Substitutions in a nanobody against a predicted transcriptional regulator from Bacillales

The nanobody covered a surface of strands and loops on its target, a predicted Bacillales transcriptional regulator with HTH and PUA-like domains. This surface included the end of the chain and mixed exposed aromatic and aliphatic side chains with arginines and glutamates. All structures and binding outcomes described here were computed, and none was measured.

Target sequence, possibly a single domain: MQNEIFISIKPVYCKKIKERKKLNEFRNYKPKNQIKRFWIYESSPTSALKYIADVSLPIEYPNKVEELADGDDRFNNGENGKYAFYIERLFQLEIPIELKELKSDFSFTPPQGFAYTSTYPNLVDFVENKIRLNRVF

Starting nanobody: QVQLVESGGGLVQPGGSLRLSCAASGFTFSIAVMNWYRQVPGQGLEWVTSIFTDGSTYYADSVKGRFTVSRDNPKSTVSLQMNSLKPEDTGVYYCMAVEQLRGARFHWGQGTQVTVSS

In silico complex, binder last:
Amino acid sequence: MQNEIFISIKPVYCKKIKERKKLNEFRNYKPKNQIKRFWIYESSPTSALKYIADVSLPIEYPNKVEELADGDDRFNNGENGKYAFYIERLFQLEIPIELKELKSDFSFTPPQGFAYTSTYPNLVDFVENKIRLNRVF
Amino acid sequence: QVQLVESGGGLVQPGGSLRLSCAASGFTFSIAVMNWYRQVPGQGLEWVTSIFTDGSTYYADSVKGRFTVSRDNPKSTVSLQMNSLKPEDTGVYYCMAVEQLRGARFHWGQGTQVTVSS
Repeated sequence: MQNEIFISIKPVYCKKIKERKKLNEFRNYKPKNQIKRFWIYESSPTSALKYIADVSLPIEYPNKVEELADGDDRFNNGENGKYAFYIERLFQLEIPIELKELKSDFSFTPPQGFAYTSTYPNLVDFVENKIRLNRVF
Repeated sequence: QVQLVESGGGLVQPGGSLRLSCAASGFTFSIAVMNWYRQVPGQGLEWVTSIFTDGSTYYADSVKGRFTVSRDNPKSTVSLQMNSLKPEDTGVYYCMAVEQLRGARFHWGQGTQVTVSS
């Protein structure tokens, strides 16, 4: 499906998302298709596929988000991306898939922007059929 | 017009209990995700708990096992049972509703003070 993407997020921000200290993911772009789900690769030092998030349709600057959490005020000032995706739900892979395995078993390259999940159908199938997801919120 | 009105705050000794309530009006309560946040002195605004439209509940690690959120859709109310209260639970507790429309729509209450002190 072309409504789900892989993205890379730094560990500090993943922690904030999990603790609901960061409610929106901010990007300078939006994919052509409407996106409902982020597959989150947590970047170095963790270097693993670790979360799946359900997201809202994005708010585009200069429309504003509610100023509740990390990055919201900067977004509203035009200083933190052009699109804000509210994170509605978060799932954590019970067993994260580390970069070594992502590369060797699935030919996965962590995205610098994003990649549609359709780019990695075997990885998607593996996660959906072999990995338990624990709902964080 | 949207209103969220919290009640039930107060002063309690450590180990005590309080039950907060939030009465909602002016929006479709049954399709909103209901949340409790707290403003803790010196720490900023902190998420406490959420109860989703399907009744599922989620809690911050700091309150798991001590706090229980519930909702009553016919009465448009959400409640927070707070047990085994600690001084670090002191703060202003806010009820917040999220309508999951394009860009999410947020509604806030005015807050109720909870003070845990001997």

Residues were numbered sequentially along each chain, not by an antibody scheme. At the start, CDR2 residues F52, D54 and Y58 covered target R89 and the terminal strand, R135 to F137, while binder W47 and S50 met target R20. CDR3 and framework W108 lay across target L57, E66, L68, Y86 and E88. Each design was made from the best one so far, called the baseline, and compared with it.

(1) R102->L and G103->A, both in CDR3, gave a predicted gain. Like the arginine, L102 rested against target L57, but it also formed a backbone-to-backbone hydrogen bond with that residue. Binder position 103 only grazed L57 before and after. The loop may have settled into a shape better suited to backbone pairing, although neither substitution could be credited alone. Both entered the baseline.

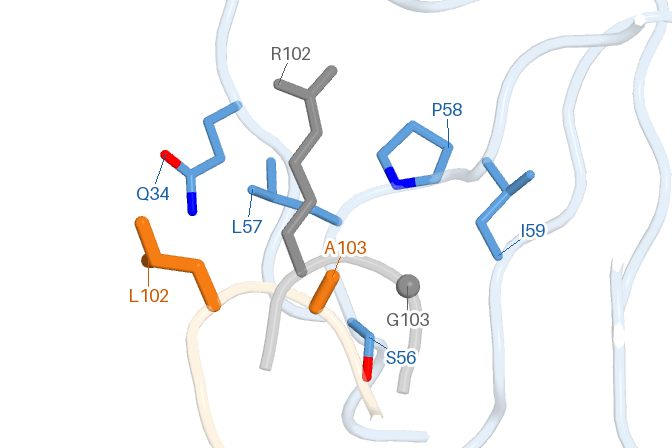
R102->L and G103->A near target S56, L57 and P58, with old side chains in gray, new ones in orange and target residues in blue. Here and below, any dashes link polar atoms that lie close in one sampled model; some don't hold up in repeat predictions, and the text doesn't count them.

(2) V98->A in CDR3 led to a predicted loss. Valine had lain against the ring of target Y86, whereas alanine made no lasting contact. Removing two methyl groups probably left a gap in the nonpolar packing, and V98 was retained.

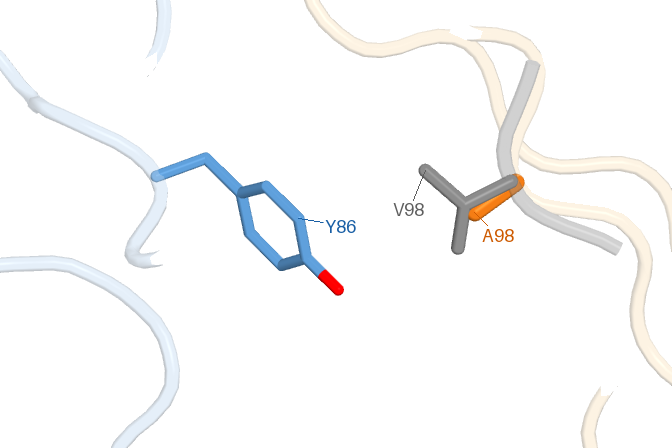
V98->A beside target Y86.

(3) A predicted loss also followed N35->G in CDR1. The asparagine's marginal contact with target R20 disappeared, as did the backbone hydrogen bond between binder L102 and target L57. This more distant effect suggested that N35 helped support the conformation of CDR3. The baseline was unchanged.

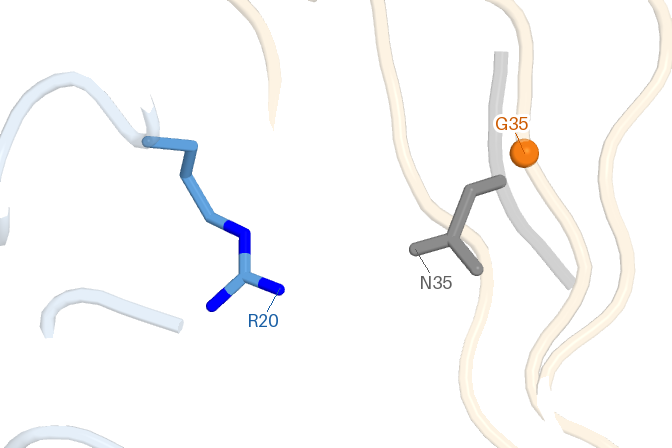
N35->G near target R20.

(4) Y58->F in CDR2 produced a predicted gain and was carried forward. Tyrosine had hydrogen-bonded to target R135 and packed along R135, V136 and F137. Phenylalanine gave up the bond and kept the packing. The ring therefore appeared to matter more than the hydroxyl in this setting, though the contacts did not show why removing the hydroxyl helped.

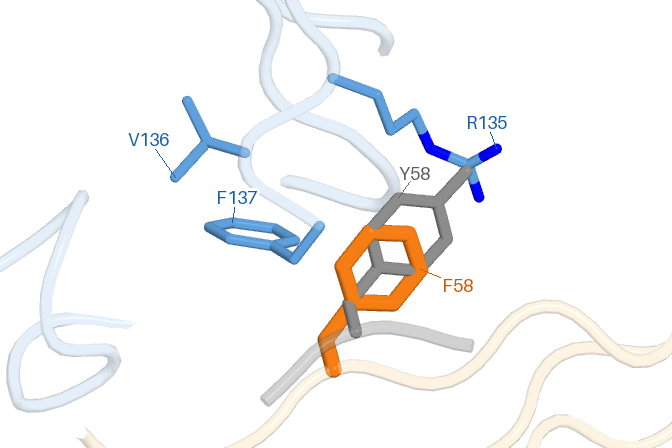
Y58->F alongside target R135, V136 and F137.

(5) Combining F58->Q in CDR2 with V98->Y in CDR3 caused a large predicted loss. In the baseline, F58 had covered the target's terminal strand and V98 had met target Y86, but the variant could not be placed reliably on the target. Loss of the ring at 58, crowding at 98 or both could have been responsible. Neither substitution was kept.

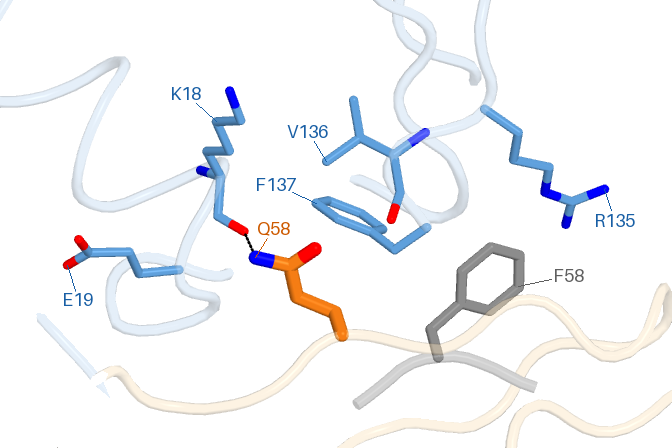
F58->Q with target K18, E19 and R135 to F137.

(6) S50->R in CDR2 was discarded after a large predicted loss. The small serine had hydrogen-bonded to target R20, and with arginine in its place no dependable binding arrangement emerged. A long, positively charged side chain would plausibly both crowd and repel the target's arginine.

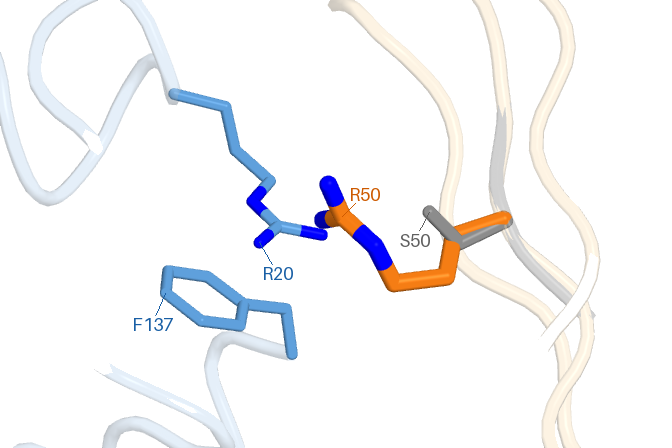
S50->R laid onto the earlier design's pose, near target R20 and F137.

(7) With F52->M in CDR2, the predicted loss was again large. Phenylalanine had contacted target R89 and F137. Methionine reached only F137, and binder Q100 gained a hydrogen bond to R89. The flexible chain was probably a poor replacement for a flat, rigid ring against F137, which may have mattered more than the missing R89 contact. F52 stayed.

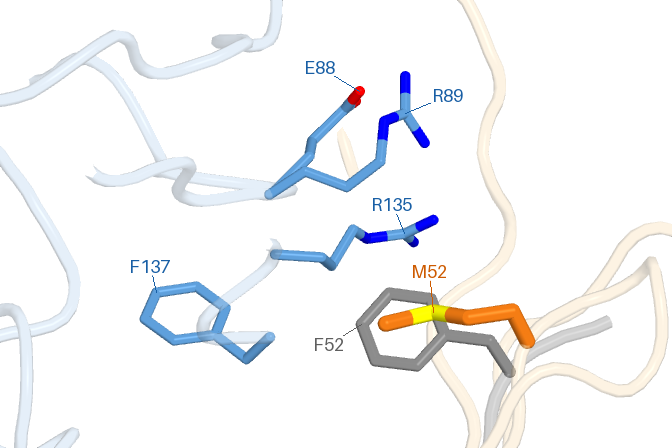
F52->M among target E88, R89, R135 and F137.

(8) F106->Y in CDR3 resulted in a predicted loss and was not adopted. Both rings sat against target E66, L68 and Y86, so the contacts did not explain the difference. One possibility was that the added hydroxyl became partly buried without finding a hydrogen-bond partner.

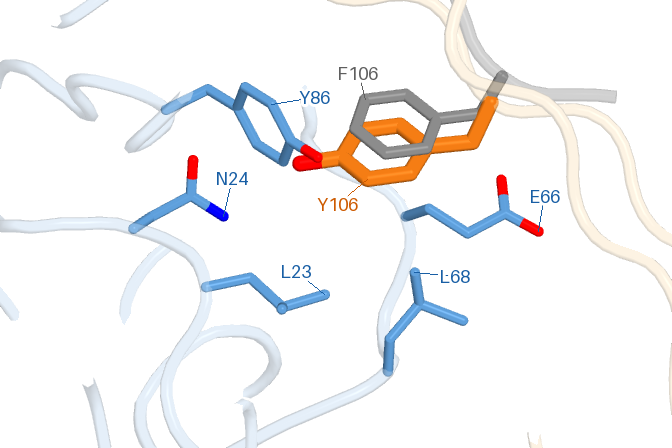
F106->Y facing target E66, L68 and Y86.

(9) S56->F in CDR2 brought a predicted gain. Serine had only brushed target R135, whereas phenylalanine lay along R135, V136 and F137. Binder F58 gave up R135 and V136, kept F137 and picked up target R20, while framework Y37 came against target L68. The gain probably reflected broader coverage, with the new ring taking over the terminal strand and its neighbour extending to an adjacent patch. F56 joined the baseline.

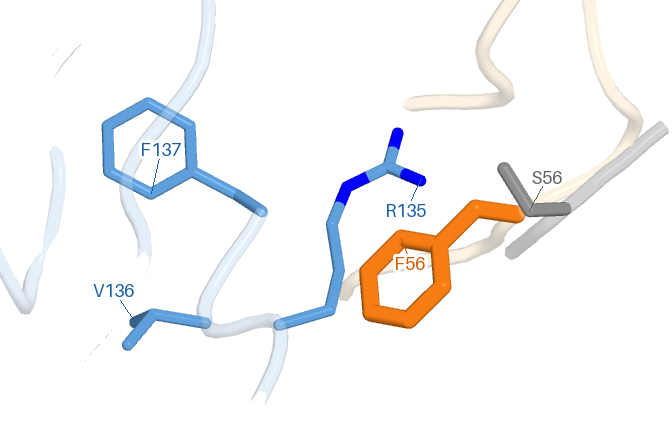
S56->F beside target R135, V136 and F137.

(10) F56->H, at the same position, gave a large predicted loss. Histidine kept only a glancing contact with target R135. Binder F58 moved from target R20 back to R135 and V136, and binder Q100 lost its contact with target E88. The smaller, more polar ring appeared unable to cover the strand as a six-membered ring could, and F56 was kept.

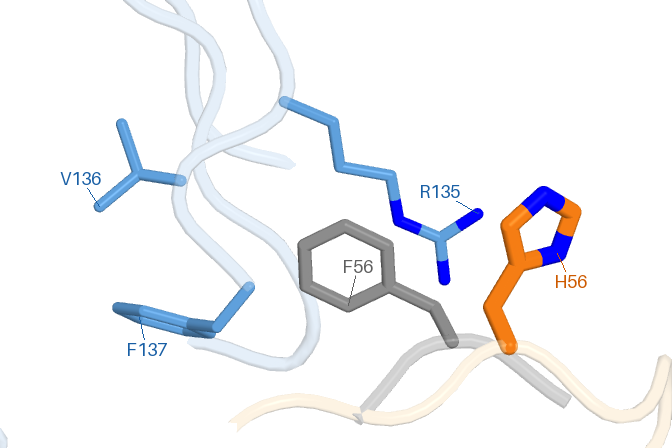
F56->H with target R135, V136 and F137.

(11) M96->T in CDR3 left the prediction essentially unchanged. Methionine had scarcely reached target L68, and threonine made no persistent contact. Binder F52 also lost its contact with target R89 at no evident cost, suggesting that neither contact contributed much. The baseline retained M96.

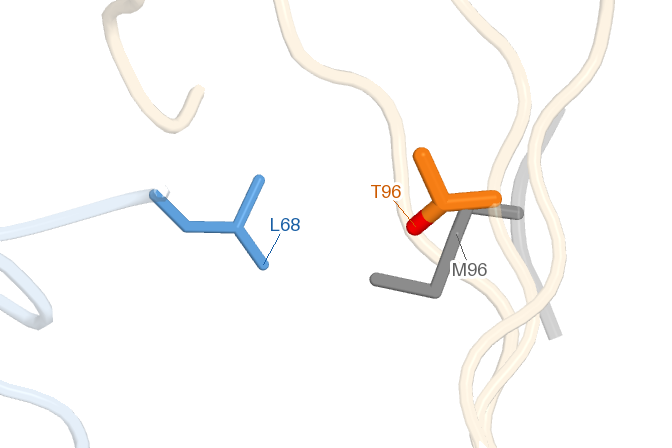
M96->T near target L68.

(12) Together, F56->Y in CDR2 and L102->Q in CDR3 yielded neither a predicted gain nor a loss. Y56 preserved the packing along target R135 to F137 and added hydrogen bonds to the backbone of R135 and V136. Q102 held target L57 as leucine had, backbone bond included. The new bonds may only have repaid the cost of removing water from the hydroxyl, or the two substitutions may have offset each other. Neither was carried forward.

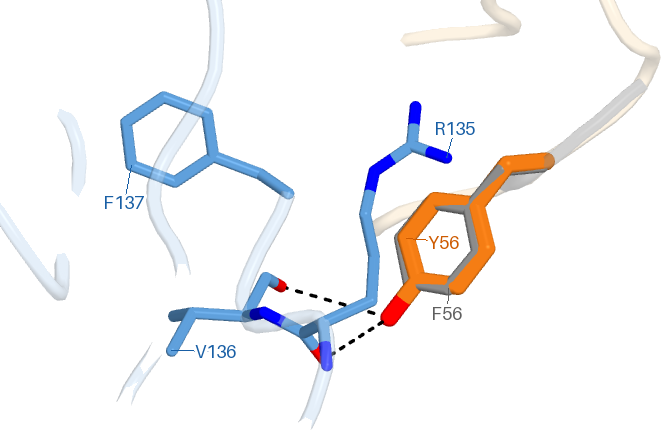
F56->Y alongside target R135, V136 and F137.

(13) Pairing D54->S with F56->Y in CDR2 produced a large predicted loss. The salt bridge from D54 to target R135 vanished, serine made no stable contact, and Y56 merely skimmed R135. In CDR3, Q100 gained a hydrogen bond to target R89 and A103 settled against target L57, but F106 lost target L68. Because Y56 had packed well in design 12, the missing aspartate was the likelier cause, perhaps because it had held R135 in place for the ring. The pair was dropped.

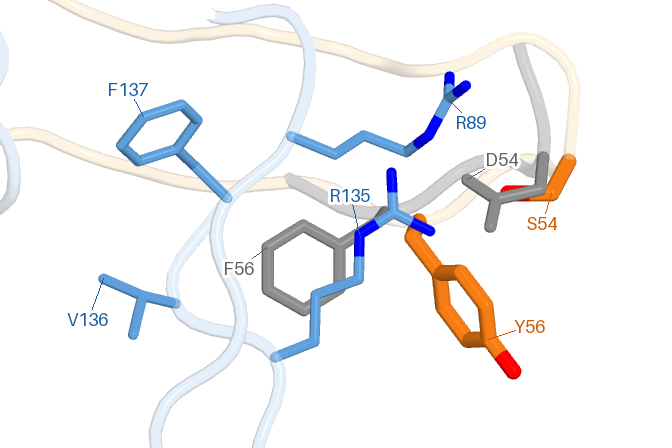
D54->S and F56->Y near target R89 and R135 to F137.

(14) L101->I in CDR3 made no appreciable difference to the prediction. Neither isomer was in sustained contact with the target, consistent with a conservative change outside the interface. L101 remained in the baseline.

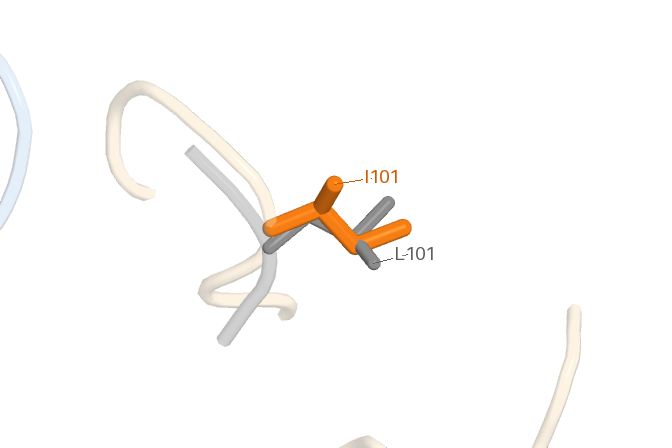
L101->I, with no target residue close enough to be drawn.

(15) A large predicted loss followed F52->G and D54->K in CDR2. F52 had rested on target R89 and F137, and D54 had paired with target R135, but the variant had no reliable modelled position. Removing the ring and placing a positive charge near R135 were both plausible causes, in line with designs 7 and 13, although their effects could not be separated. The baseline stood.

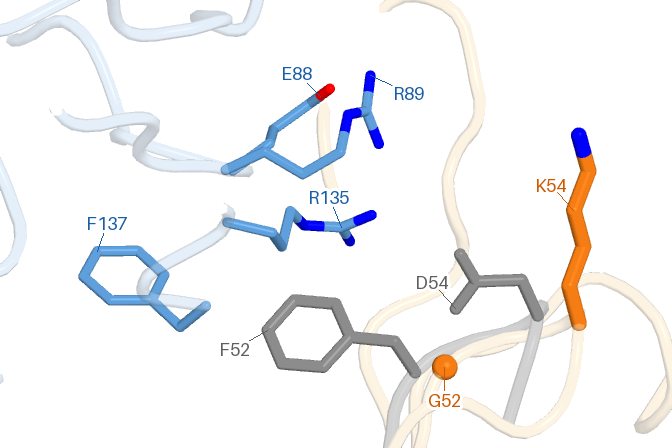
F52->G and D54->K with target E88, R89, R135 and F137.

(16) F106->R in CDR3 incurred a large predicted loss. Arginine still met target E66 and Y86 and formed a salt bridge with E66, but it no longer contacted target L68. Binder Y37 also lost L68 and binder Q100 lost target E88, while binder W108 gained packing against E66. The charge pair apparently could not make up for the loss of a nonpolar ring at this patch, so F106 was retained.

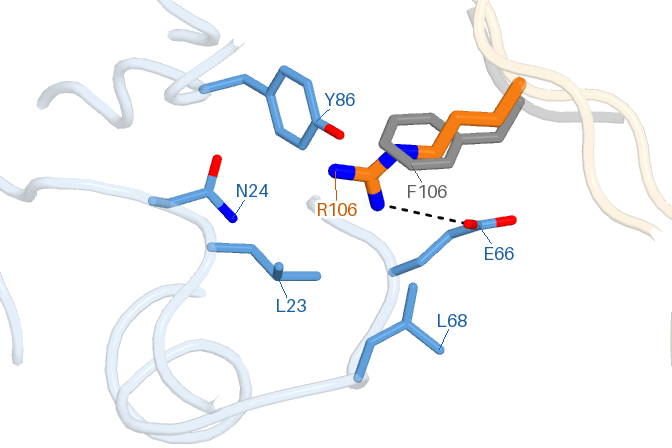
F106->R facing target E66, L68 and Y86.

(17) F58->Y in CDR2 and L102->E in CDR3 gave a predicted gain, and both were kept. The restored tyrosine now hydrogen-bonded to the backbone of target K18, and it added packing against K18 and V136 to the existing R20 and F137 contacts. E102 preserved the packing and backbone bond with target L57, while binder F52 lost target R89. With F56 occupying the terminal strand, the hydroxyl may have found a better partner than it had before design 4. The glutamate could also have contributed, so the gain belonged to the pair.

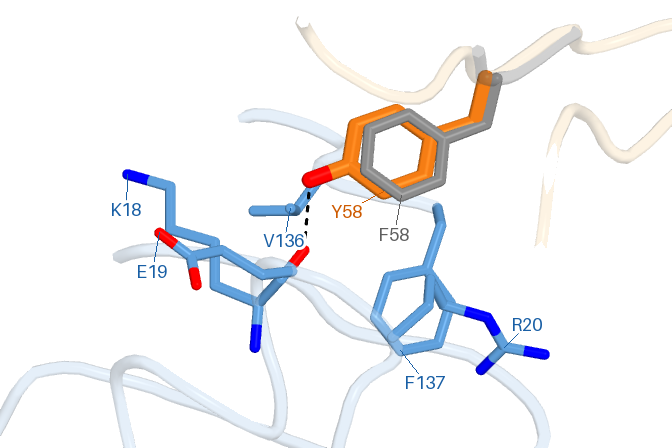
F58->Y among target K18, E19, R20, V136 and F137.

Design 17 was the best overall, with a large predicted gain over the start and a confidently modelled interface. Its net substitutions were S56->F, R102->E and G103->A, since position 58 had returned to tyrosine.

Final nanobody: QVQLVESGGGLVQPGGSLRLSCAASGFTFSIAVMNWYRQVPGQGLEWVTSIFTDGFTYYADSVKGRFTVSRDNPKSTVSLQMNSLKPEDTGVYYCMAVEQLEAARFHWGQGTQVTVSS

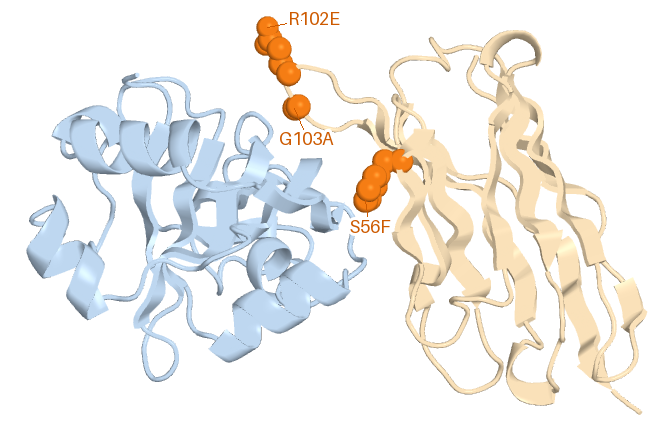
The whole final complex, with the target in pale blue, the binder in pale orange and side chains that differ from the start as orange spheres.

Overall, the predictions favored an aromatic CDR2 around the target's terminal strand. This meant phenylalanine at binder 52 against target F137, a six-membered ring at 56 along R135 to F137, and aspartate at 54 paired with R135. Binder 58 also suited a ring, with phenylalanine preferred beside S56 and tyrosine favored in combination with F56 and E102. Near target R20, the models retained binder W47, N35 and a small serine at 50. Framework D61 ended close to the like charge of target E19, a feature left untested.

Across the rest of the surface, the predictions favored valine at binder 98 and phenylalanine at 106 on the target's Y86 and L68 patch, accompanied by binder Y37, A104 and W108. Binder 102 bonded to target L57 through its backbone and did so as leucine, glutamine or glutamate, each beside A103. The models disfavored arginine at binder 50 or 106, trimming the side chain at 35 or 98, methionine at 52, histidine at 56, tyrosine at 106, and both designs that replaced D54. An added hydrogen bond or salt bridge did not by itself ensure a predicted gain, particularly when nonpolar packing was lost in exchange.